# Design review: a nanobody against a HigA family antidote protein

The starting design was a 121-residue nanobody (VHH) directed at a bacterial addiction module antidote protein of the HigA family.

Target sequence: MPKSAQQPPIHPGEILKEEFLVPYGLSANRLALAIGVAPNRITGIVNGMRGITGETAILLARAFRTTPEFWINLQAHYDLELARAQVTKERIEGAEALSRELSAA

Starting nanobody: QVQLVESGGGMVQPGGSLRLSCAASRFSFYYFSMSWVRRAPGKGPEWVSTIKAFDGSTSYADSVKGRFTISRDNAKNTLYLQMNSLKPEDTALYYCARSLNGLPDGPFTHWGQGTQVTVSS

Backbone model:
């Protein structure tokens, strides 16, 4: 059965926008200014064009009183779900073949 | 706005069981840790249990460990608390709460109205 109706993963920038910026009435540019980063870093994250790095996660955590891990985990989840959609069965099977070879010693 | 609606409370005898449900809507449920918090008569809020986003790891207050099981159904946007071996001390108003960090002390961003659990002989 095809799984074409499955929704793509939500980019961490959408969570930043919908759950933090919008409720606080805070623009991406205002947030960037407040935490001392270039405005295009935050607008890139919000628009889904840029990921959240460790540095950005620390700054967002201080601004919004989360842990840095909250942000990093959103990013890691996004990266894995995107990769699951892209990595072919053939490549997975090839990787599993190596695992079996290593176990046969 | 975030909406959390608890159900499943009631009166039971000591040793009985109840299953609480919390219907979540108007936010991306899968992406947030969720908690149960209770308030006994004349007392402040007491954290009961948390289930984290993504990996689904769970934690429990010592007073309920081994008796309560938290779970979530992300397809139905629903949080559960299975409560077994209930004691009179478990009598409280039970709230479903959205947790930012998945920690016992919160912060909790949104709460439901609560569902009453009464354990009496």
């Amino acid at each position: 059965m095809p799984k074409s109706a499955q929704q793509p993963p939500i980019h961490p920038g959408e969570i930043l926008k919908e759950e933090f910026l919008v409720p606080y009435g805070l623009s991406a540019n205002r947030l960037a200014l407040a935490i001392g980063v270039a405005p295009n870093r935050i607008t890139g994250i919000v628009n889904g064009m840029r990921g959240i790095t460790g540095e950005t996660a620390i700054l967002l955590a201080r601004a919004f009183r989360t842990t840095p891990e909250f942000w990093i985990n959103l990013q890691a989840h996004y990266d894995l779900e995107l990769a699951r959609a892209q990595v072919t069965k053939e490549r997975i099977e090839g990787a599993e073949a190596l695992s079996r070879e290593l176990s046969a010693a | 706005q975030v909406q959390l609606v608890e159900s499943g409370g009631g009166m039971v005898q000591p040793g009985g069981s109840l299953r609480l449900s919390c219907a979540a809507s108007r936010f991306s449920f899968y992406y947030f840790s969720m908690s149960w918090v209770r308030r006994a008569p004349g007392k402040g809020p007491e954290w009961v249990s948390t289930i984290k986003a993504f990996d689904g790891s769970t934690s429990y207050a010592d007073s309920v460990k081994g008796r309560f099981t938290i779970s979530r159904d992300n397809a139905k946007n629903t949080l559960y608390l299975q409560m077994n071996s209930l004691k009179p001390e478990d009598t409280a108003l039970y709230y479903c709460a959205r947790s930012l960090n998945g920690l016992p002390d919160g912060p909790f961003t949104h709460w439901g109205q609560g569902t009453q659990v009464t354990v009496s002989s």

All structures and binding effects described here were computed rather than measured. Residues are numbered sequentially along each chain, not by an antibody scheme.

The nanobody sat against a largely helical patch of the target. In CDR1, Y30 lay against target H77, and F32 against target E19 and F70. Between them, Y31 hydrogen-bonded to the backbone of target I10 and packed against target I10, I15, L74 and H77. From CDR2, F54 covered target L74 and H77. In CDR3, R98 formed a salt bridge with target E19, while N101 rested on target loop residue T67 and hydrogen-bonded to its backbone. Each step was compared with the baseline, the best design up to that point.

## Step 1: N101D

With N101D engineered into the binder, the target was predicted to find it an essentially unchanged partner. The CDR3 asparagine had hydrogen-bonded to the backbone of target T67, and the aspartate bonded to that residue's side chain while staying packed against it. One polar contact apparently stood in for another, and the starting design remained the baseline.

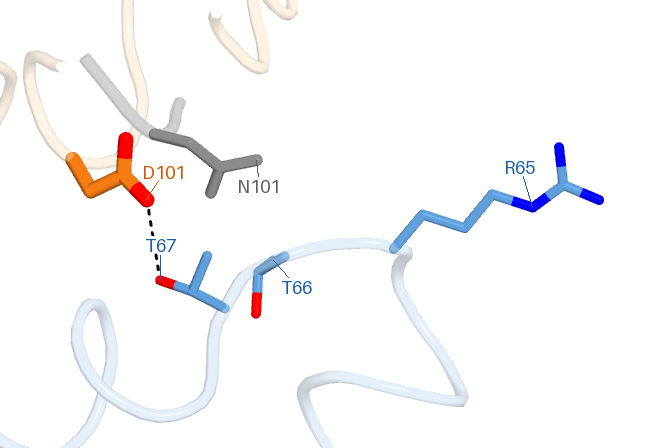
N101D beside target R65, T66 and T67, with the old side chain gray, the new one orange and target residues blue. These views use one predicted model apiece and draw its polar contacts as dashes; the text follows the consensus of the predictions, so the two can differ.

## Step 2: S28I+L100T

The S28I+L100T variant was predicted to bind more tightly than the baseline, and both mutations were carried forward. In CDR1, S28 had only grazed target I10, I15 and E19, whereas I28 packed against I10 and hydrogen-bonded to E19 through its own backbone. In CDR3, L100 had brushed target F20, T66 and F70, and the smaller T100 settled against the last two. Better packing at either site could explain the gain.

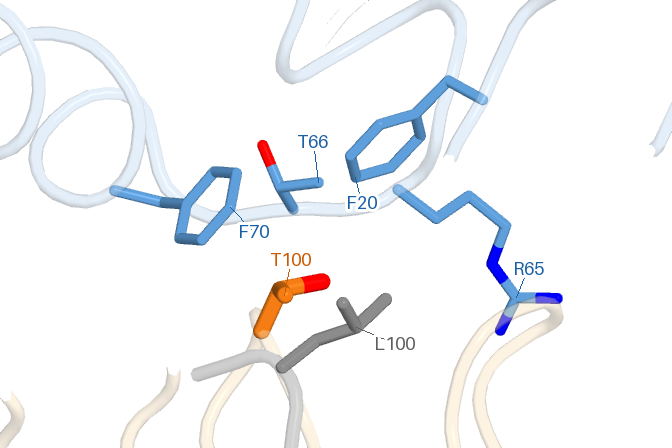
L100T with target F20, R65, T66 and F70.

## Step 3: R98E+T100E

As far as predicted binding went, R98E+T100E was severely detrimental, and it was set aside. In CDR3, R98 had paired with target E19, and T100 had lain against target T66 and F70. The variant could not be placed reliably on the target. A glutamate facing E19 would turn attraction into repulsion, and another beside F70 would be costly to bury, so either may have contributed.

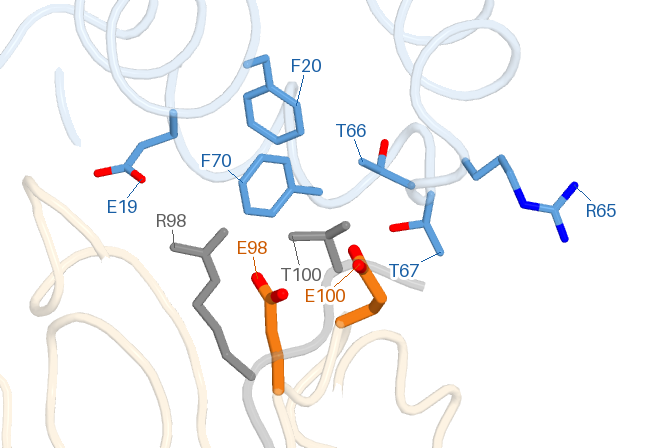
R98E and T100E with target E19, F20, T66 and F70.

## Step 4: F32D

Once F32D was introduced, the nanobody was expected to be a far looser partner, and the baseline stood. The CDR1 phenylalanine had packed against target E19 and F70, but the aspartate variant yielded no dependable binding arrangement. This mutation came alone, so the loss belonged to position 32. It probably reflected both the missing ring and a negative charge placed near the target's glutamate.

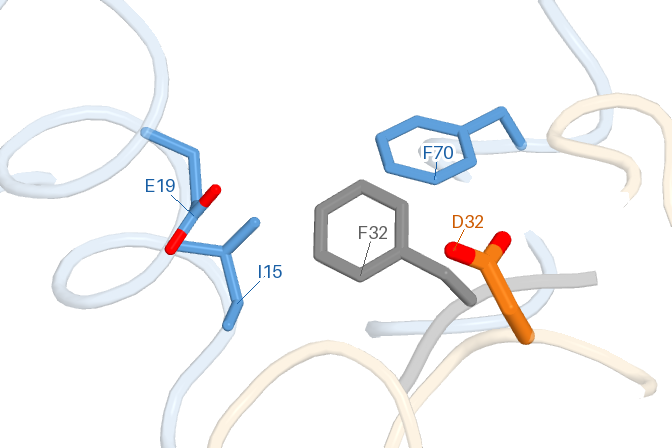
F32D with target I15, E19 and F70.

## Step 5: T100L+N101D

The T100L+N101D variant was computed to bind less tightly than the baseline and was not kept. Leucine met target T66 and F70 just as threonine had, and D101 rested on target T67, which N101 only skimmed in this baseline. These CDR3 contacts did not explain the decline. Since N101D had been neutral in the starting design, the return to leucine was the likelier cause.

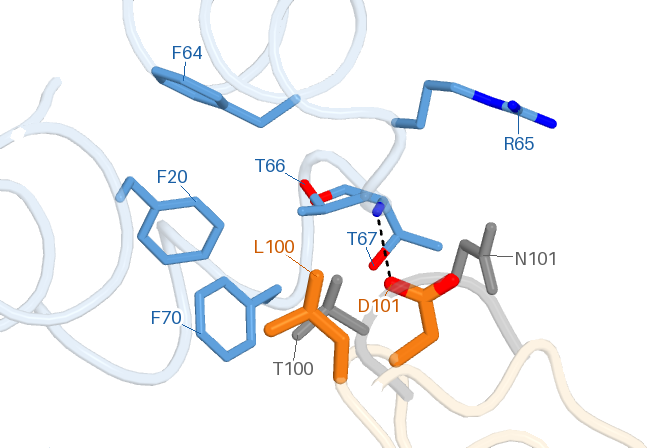
T100L and N101D with target F20, T66, T67 and F70.

## Step 6: F54S+N101S

For modelled binding, F54S+N101S was highly detrimental, and the baseline was retained. F54 in CDR2 had covered target L74 and H77, while N101 in CDR3 had made only glancing contact with target T67. No trustworthy complex emerged with the two serines. Removing a large ring from a partly hydrophobic helix face seemed the greater disturbance, although the mutations were not separated.

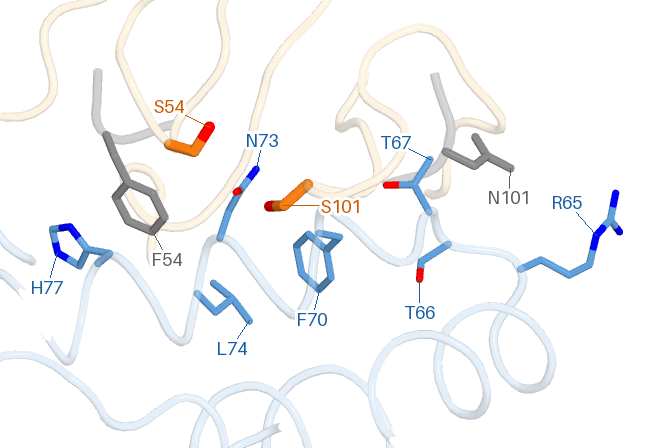
F54S and N101S laid onto the earlier design's pose, near target T67, F70, L74 and H77.

## Step 7: Y30S+P107Y

With Y30S+P107Y built in, the target was predicted to find the nanobody a tighter partner, and this became the baseline. In CDR1, Y30 had leaned on target H77, whereas S30 made no lasting contact, and the neighbouring Y31 lost its packing against target L74. In CDR3, P107 had scarcely reached target R65, but Y107 packed against it. That added surface may have outweighed the CDR1 losses, though a benefit from the serine could not be excluded.

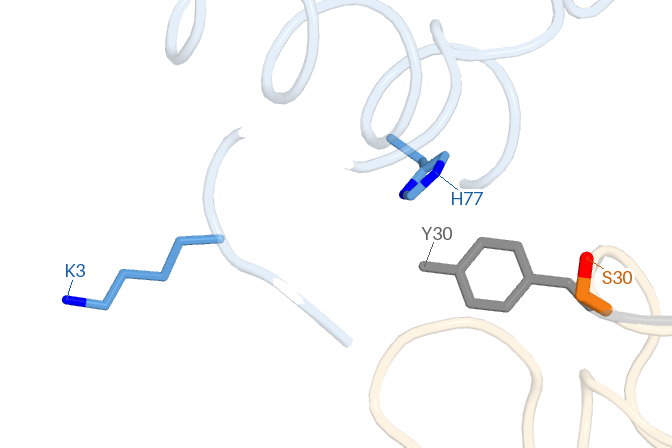
Y30S with target K3 and H77.

## Step 8: F54A+R98T

The F54A+R98T variant was predicted to bind far less tightly than the baseline and was dropped. It removed both the CDR2 ring that lay on target L74 and H77 and the CDR3 charge that paired with target E19. Its position on the target was uncertain. Presumably alanine was too small to fill the ring's place, and neutral threonine could not replace a salt bridge, but their shares of the loss were unknown.

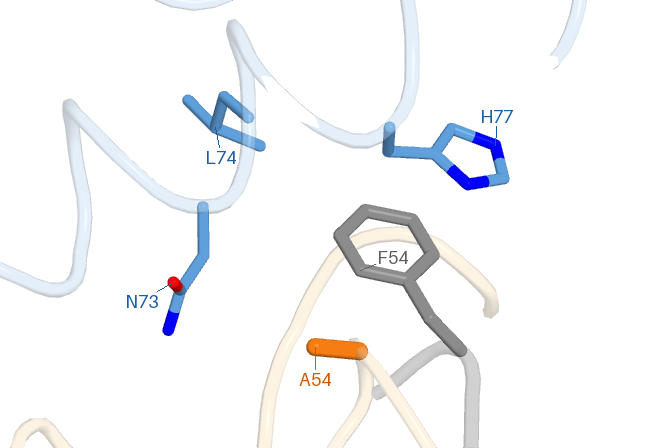
F54A laid onto the earlier design's pose, with target N73, L74 and H77.

## Step 9: Y31P+T100V

In terms of computed binding, Y31P+T100V was very harmful, and neither mutation was kept. Y31 had hydrogen-bonded to the backbone of target I10 and packed against target I10, I15 and H77. Proline retained only I15, and binder I28 moved from target I10 to E14 and E18.

In CDR3, V100 still met target T66 and F70 but lacked the hydrogen bonds that the T100 backbone made to target T67 in this baseline. Both loops thus lost polar contacts, and proline may also have distorted CDR1.

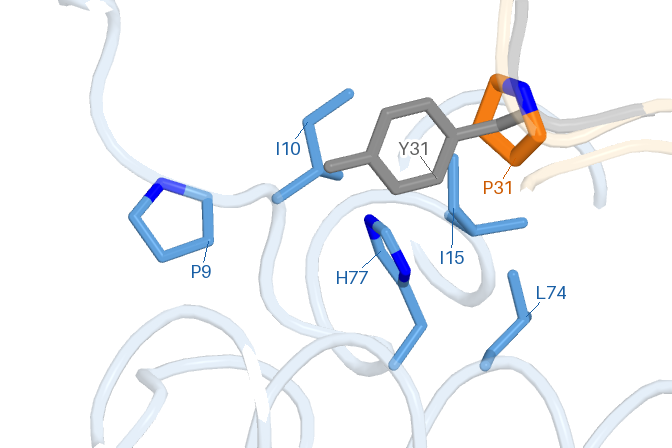
Y31P with target P9, I10, I15, L74 and H77.

## Step 10: Y31R+F54E

Carrying Y31R+F54E, the nanobody was expected to be a much looser partner, so the baseline held. Between them, the two rings from CDR1 and CDR2 had covered target I10, I15, L74 and H77, and Y31 had bonded to the I10 backbone. The charged replacements gave no reliable docking. Arginine and glutamate favor contact with water, which probably made them poor matches for this mostly nonpolar surface.

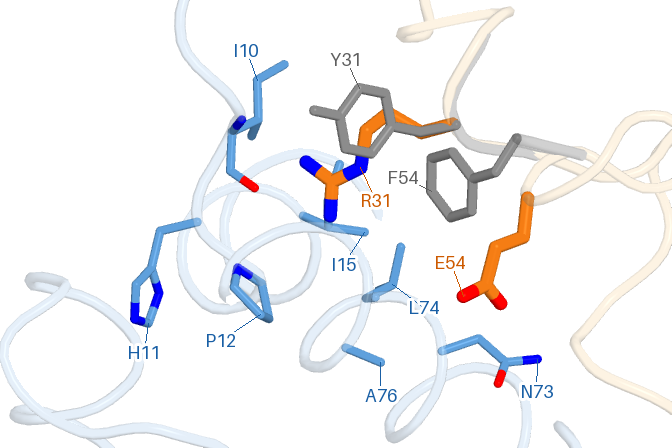
Y31R and F54E laid onto the earlier design's pose, near target I10, I15, N73 and L74.

## Step 11: I28P

The I28P variant was modelled as binding more tightly than the baseline and replaced it. Isoleucine had packed against target I10 and made a backbone hydrogen bond to target E19. Proline gave up that bond and packed against both residues, while binder Y31 regained target L74 and left target I15. Because proline restricts the backbone, it may have held CDR1 in a shape suited to the site.

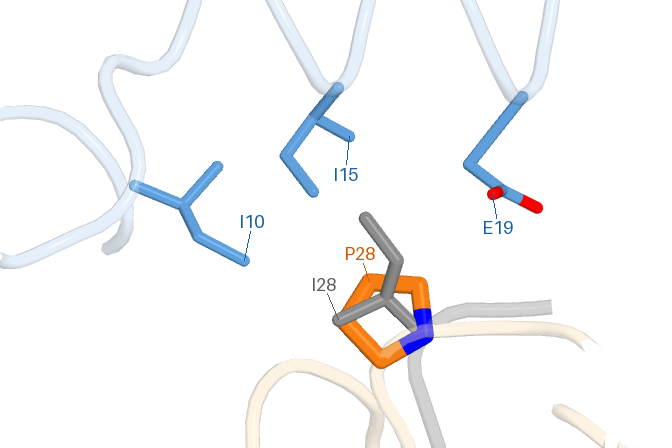
I28P with target I10, I15 and E19.

## Step 12: P28M+N101Y

As far as predicted affinity went, P28M+N101Y was strongly detrimental, and it was discarded. Methionine kept proline's contacts with target I10 and E19, added target E14, I15 and E18, and restored the backbone bond to E19. In CDR3, N101 had rested on target T67, whereas Y101 lay against target E69 and F70. The broader contacts did not account for the loss. A more flexible CDR1 or an awkwardly bulky tyrosine were both possible causes.

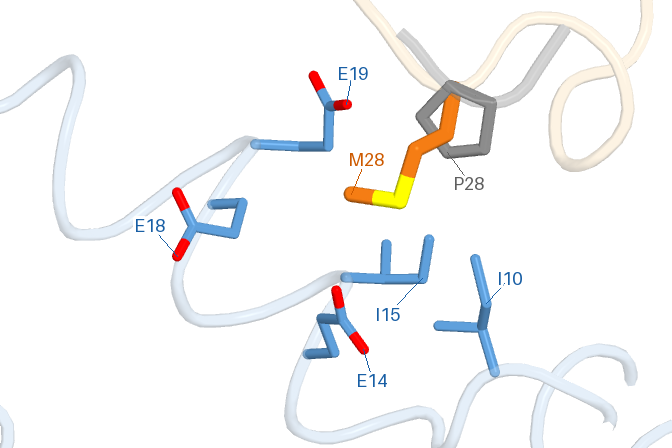
P28M with target I10, E14, I15, E18 and E19.

## Step 13: R98E+N101R

With R98E+N101R in CDR3, the target was predicted to find the nanobody a far looser partner, and the baseline stayed. R98 had supplied the salt bridge to target E19, and N101 had touched target T67. No convincing placement was found for the variant. An arginine three positions along apparently could not make up for the charge reversal at 98, and it may have added repulsion from target R65.

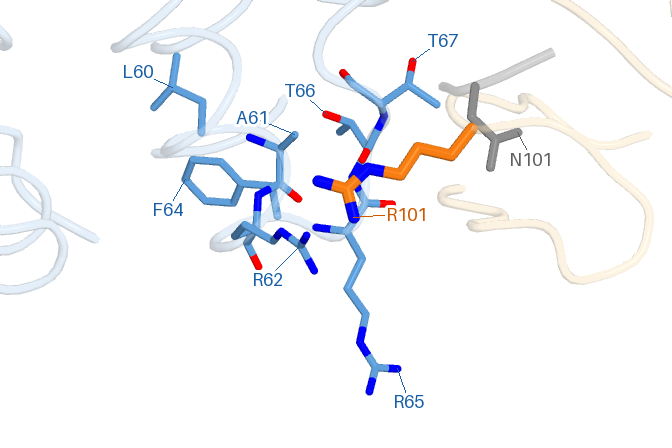
N101R laid onto the earlier design's pose, near target F64, R65, T66 and T67.

## Step 14: F27T+Y107H

The F27T+Y107H variant was computed to bind much less tightly than the baseline and was not pursued. F27 in CDR1 had only brushed target E19, while Y107 in CDR3 had packed against target R65. Neither replacement held a stable contact, and the nanobody shifted on the target. The lost R65 packing may have mattered, or F27 may have been supporting the shape of CDR1.

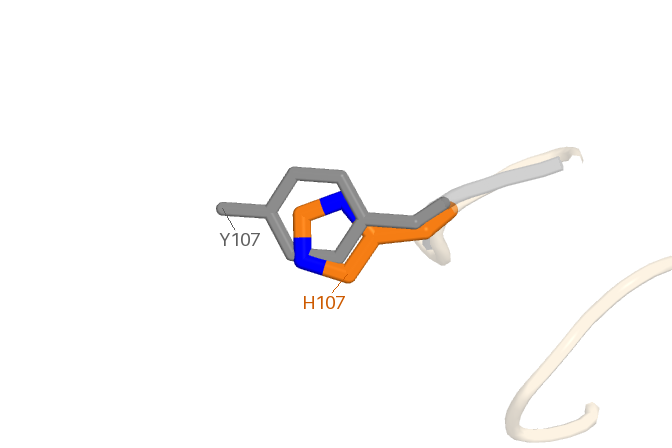
Y107H with the old binder laid onto the new pose and no target residue close enough to be drawn.

## Step 15: Y107L

For predicted binding, Y107L was neutral, and the baseline kept its tyrosine. Leucine packed against target R65 as the ring had done. This suggested that the CDR3 contact needed neither aromaticity nor a hydroxyl group, and that a sizeable nonpolar surface against the arginine was enough.

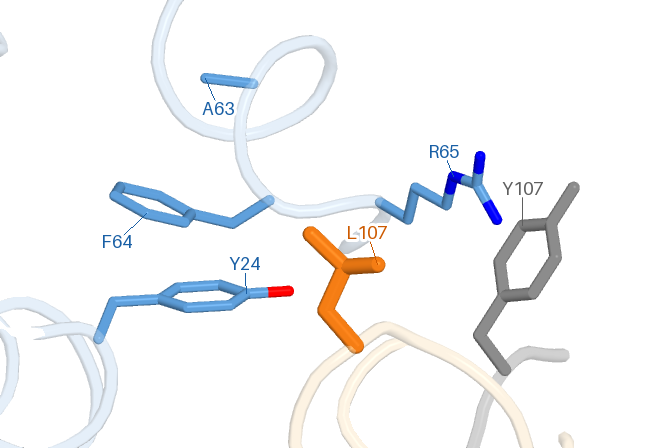
Y107L with the old binder laid onto the new pose, near target Y24, A63, F64 and R65.

## Step 16: F27Y+F54Y

Given F27Y+F54Y, the nanobody was expected to be a far looser partner, and both phenylalanines were retained. F27 in CDR1 had lightly touched target E19, and F54 in CDR2 had nestled against target N73, L74 and H77. Although each ring gained only a hydroxyl, the complex could no longer be modelled with confidence. At least one site may have lacked the room or the hydrogen-bond partner that a hydroxyl needs.

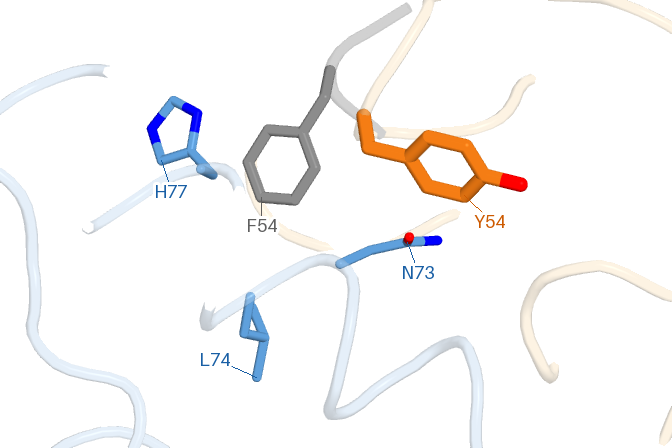
F54Y laid onto the earlier design's pose, with target N73, L74 and H77.

## Step 17: N101D

The N101D variant was predicted to bind about as tightly as the baseline, which kept its asparagine. Both CDR3 side chains rested on target T67. As in step 1, the position seemed to accept a negative charge when size and shape were preserved.

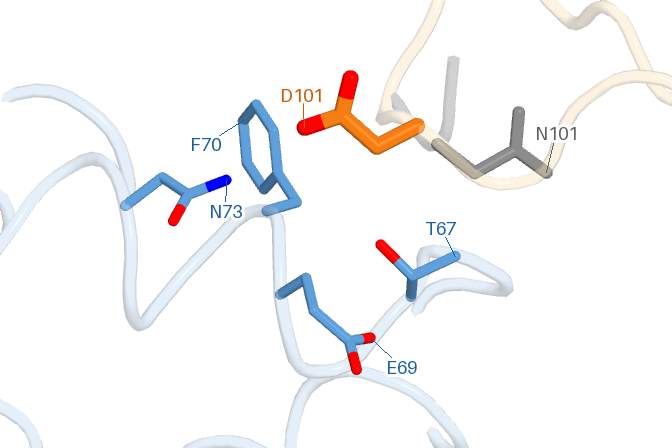
N101D with target T67, E69, F70 and N73.

## The resulting design: S28P+Y30S+L100T+P107Y

The best design was the baseline set in step 11. It was predicted to bind far better than the start, and its interface was modelled with confidence.

Final sequence: QVQLVESGGGMVQPGGSLRLSCAASRFPFSYFSMSWVRRAPGKGPEWVSTIKAFDGSTSYADSVKGRFTISRDNAKNTLYLQMNSLKPEDTALYYCARSTNGLPDGYFTHWGQGTQVTVSS

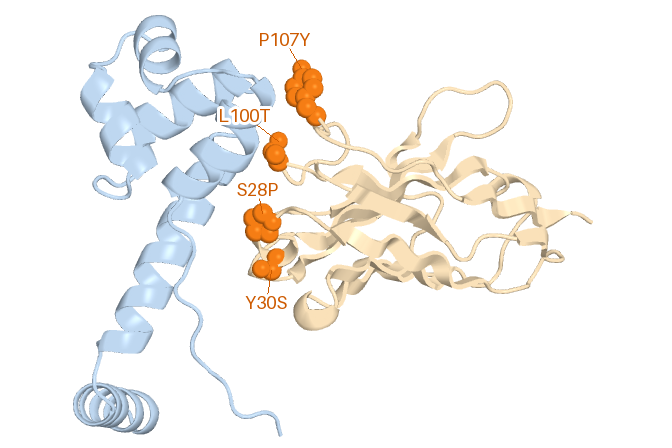
The whole final complex, with the target pale blue, the binder pale orange and the side chains that differ from the start as orange spheres.

## What this target wants from a binder

The predictions favor an aromatic core beside a salt bridge. Binder Y31 bonded to the backbone of target I10 and covered target I10, L74 and H77, F32 lay against target E19 and F70, F54 met target N73, L74 and H77, and R98 paired with target E19. Every variant that altered one of these four binder residues fared far worse, although only F32 was changed alone.

Around that core, the predictions favor proline at binder position 28 against target I10 and E19, probably threonine at 100 against target T66 and F70, and tyrosine or leucine at 107 against target R65. Asparagine and aspartate served about equally at 101 beside target T67, and the best design needed no ring at 30.

They argue against charged or small residues in place of the core rings, and against acidic side chains facing target E19. On the evidence of paired mutations only, they also discourage replacing binder F27, adding a hydroxyl at 54 or putting a large side chain at 101.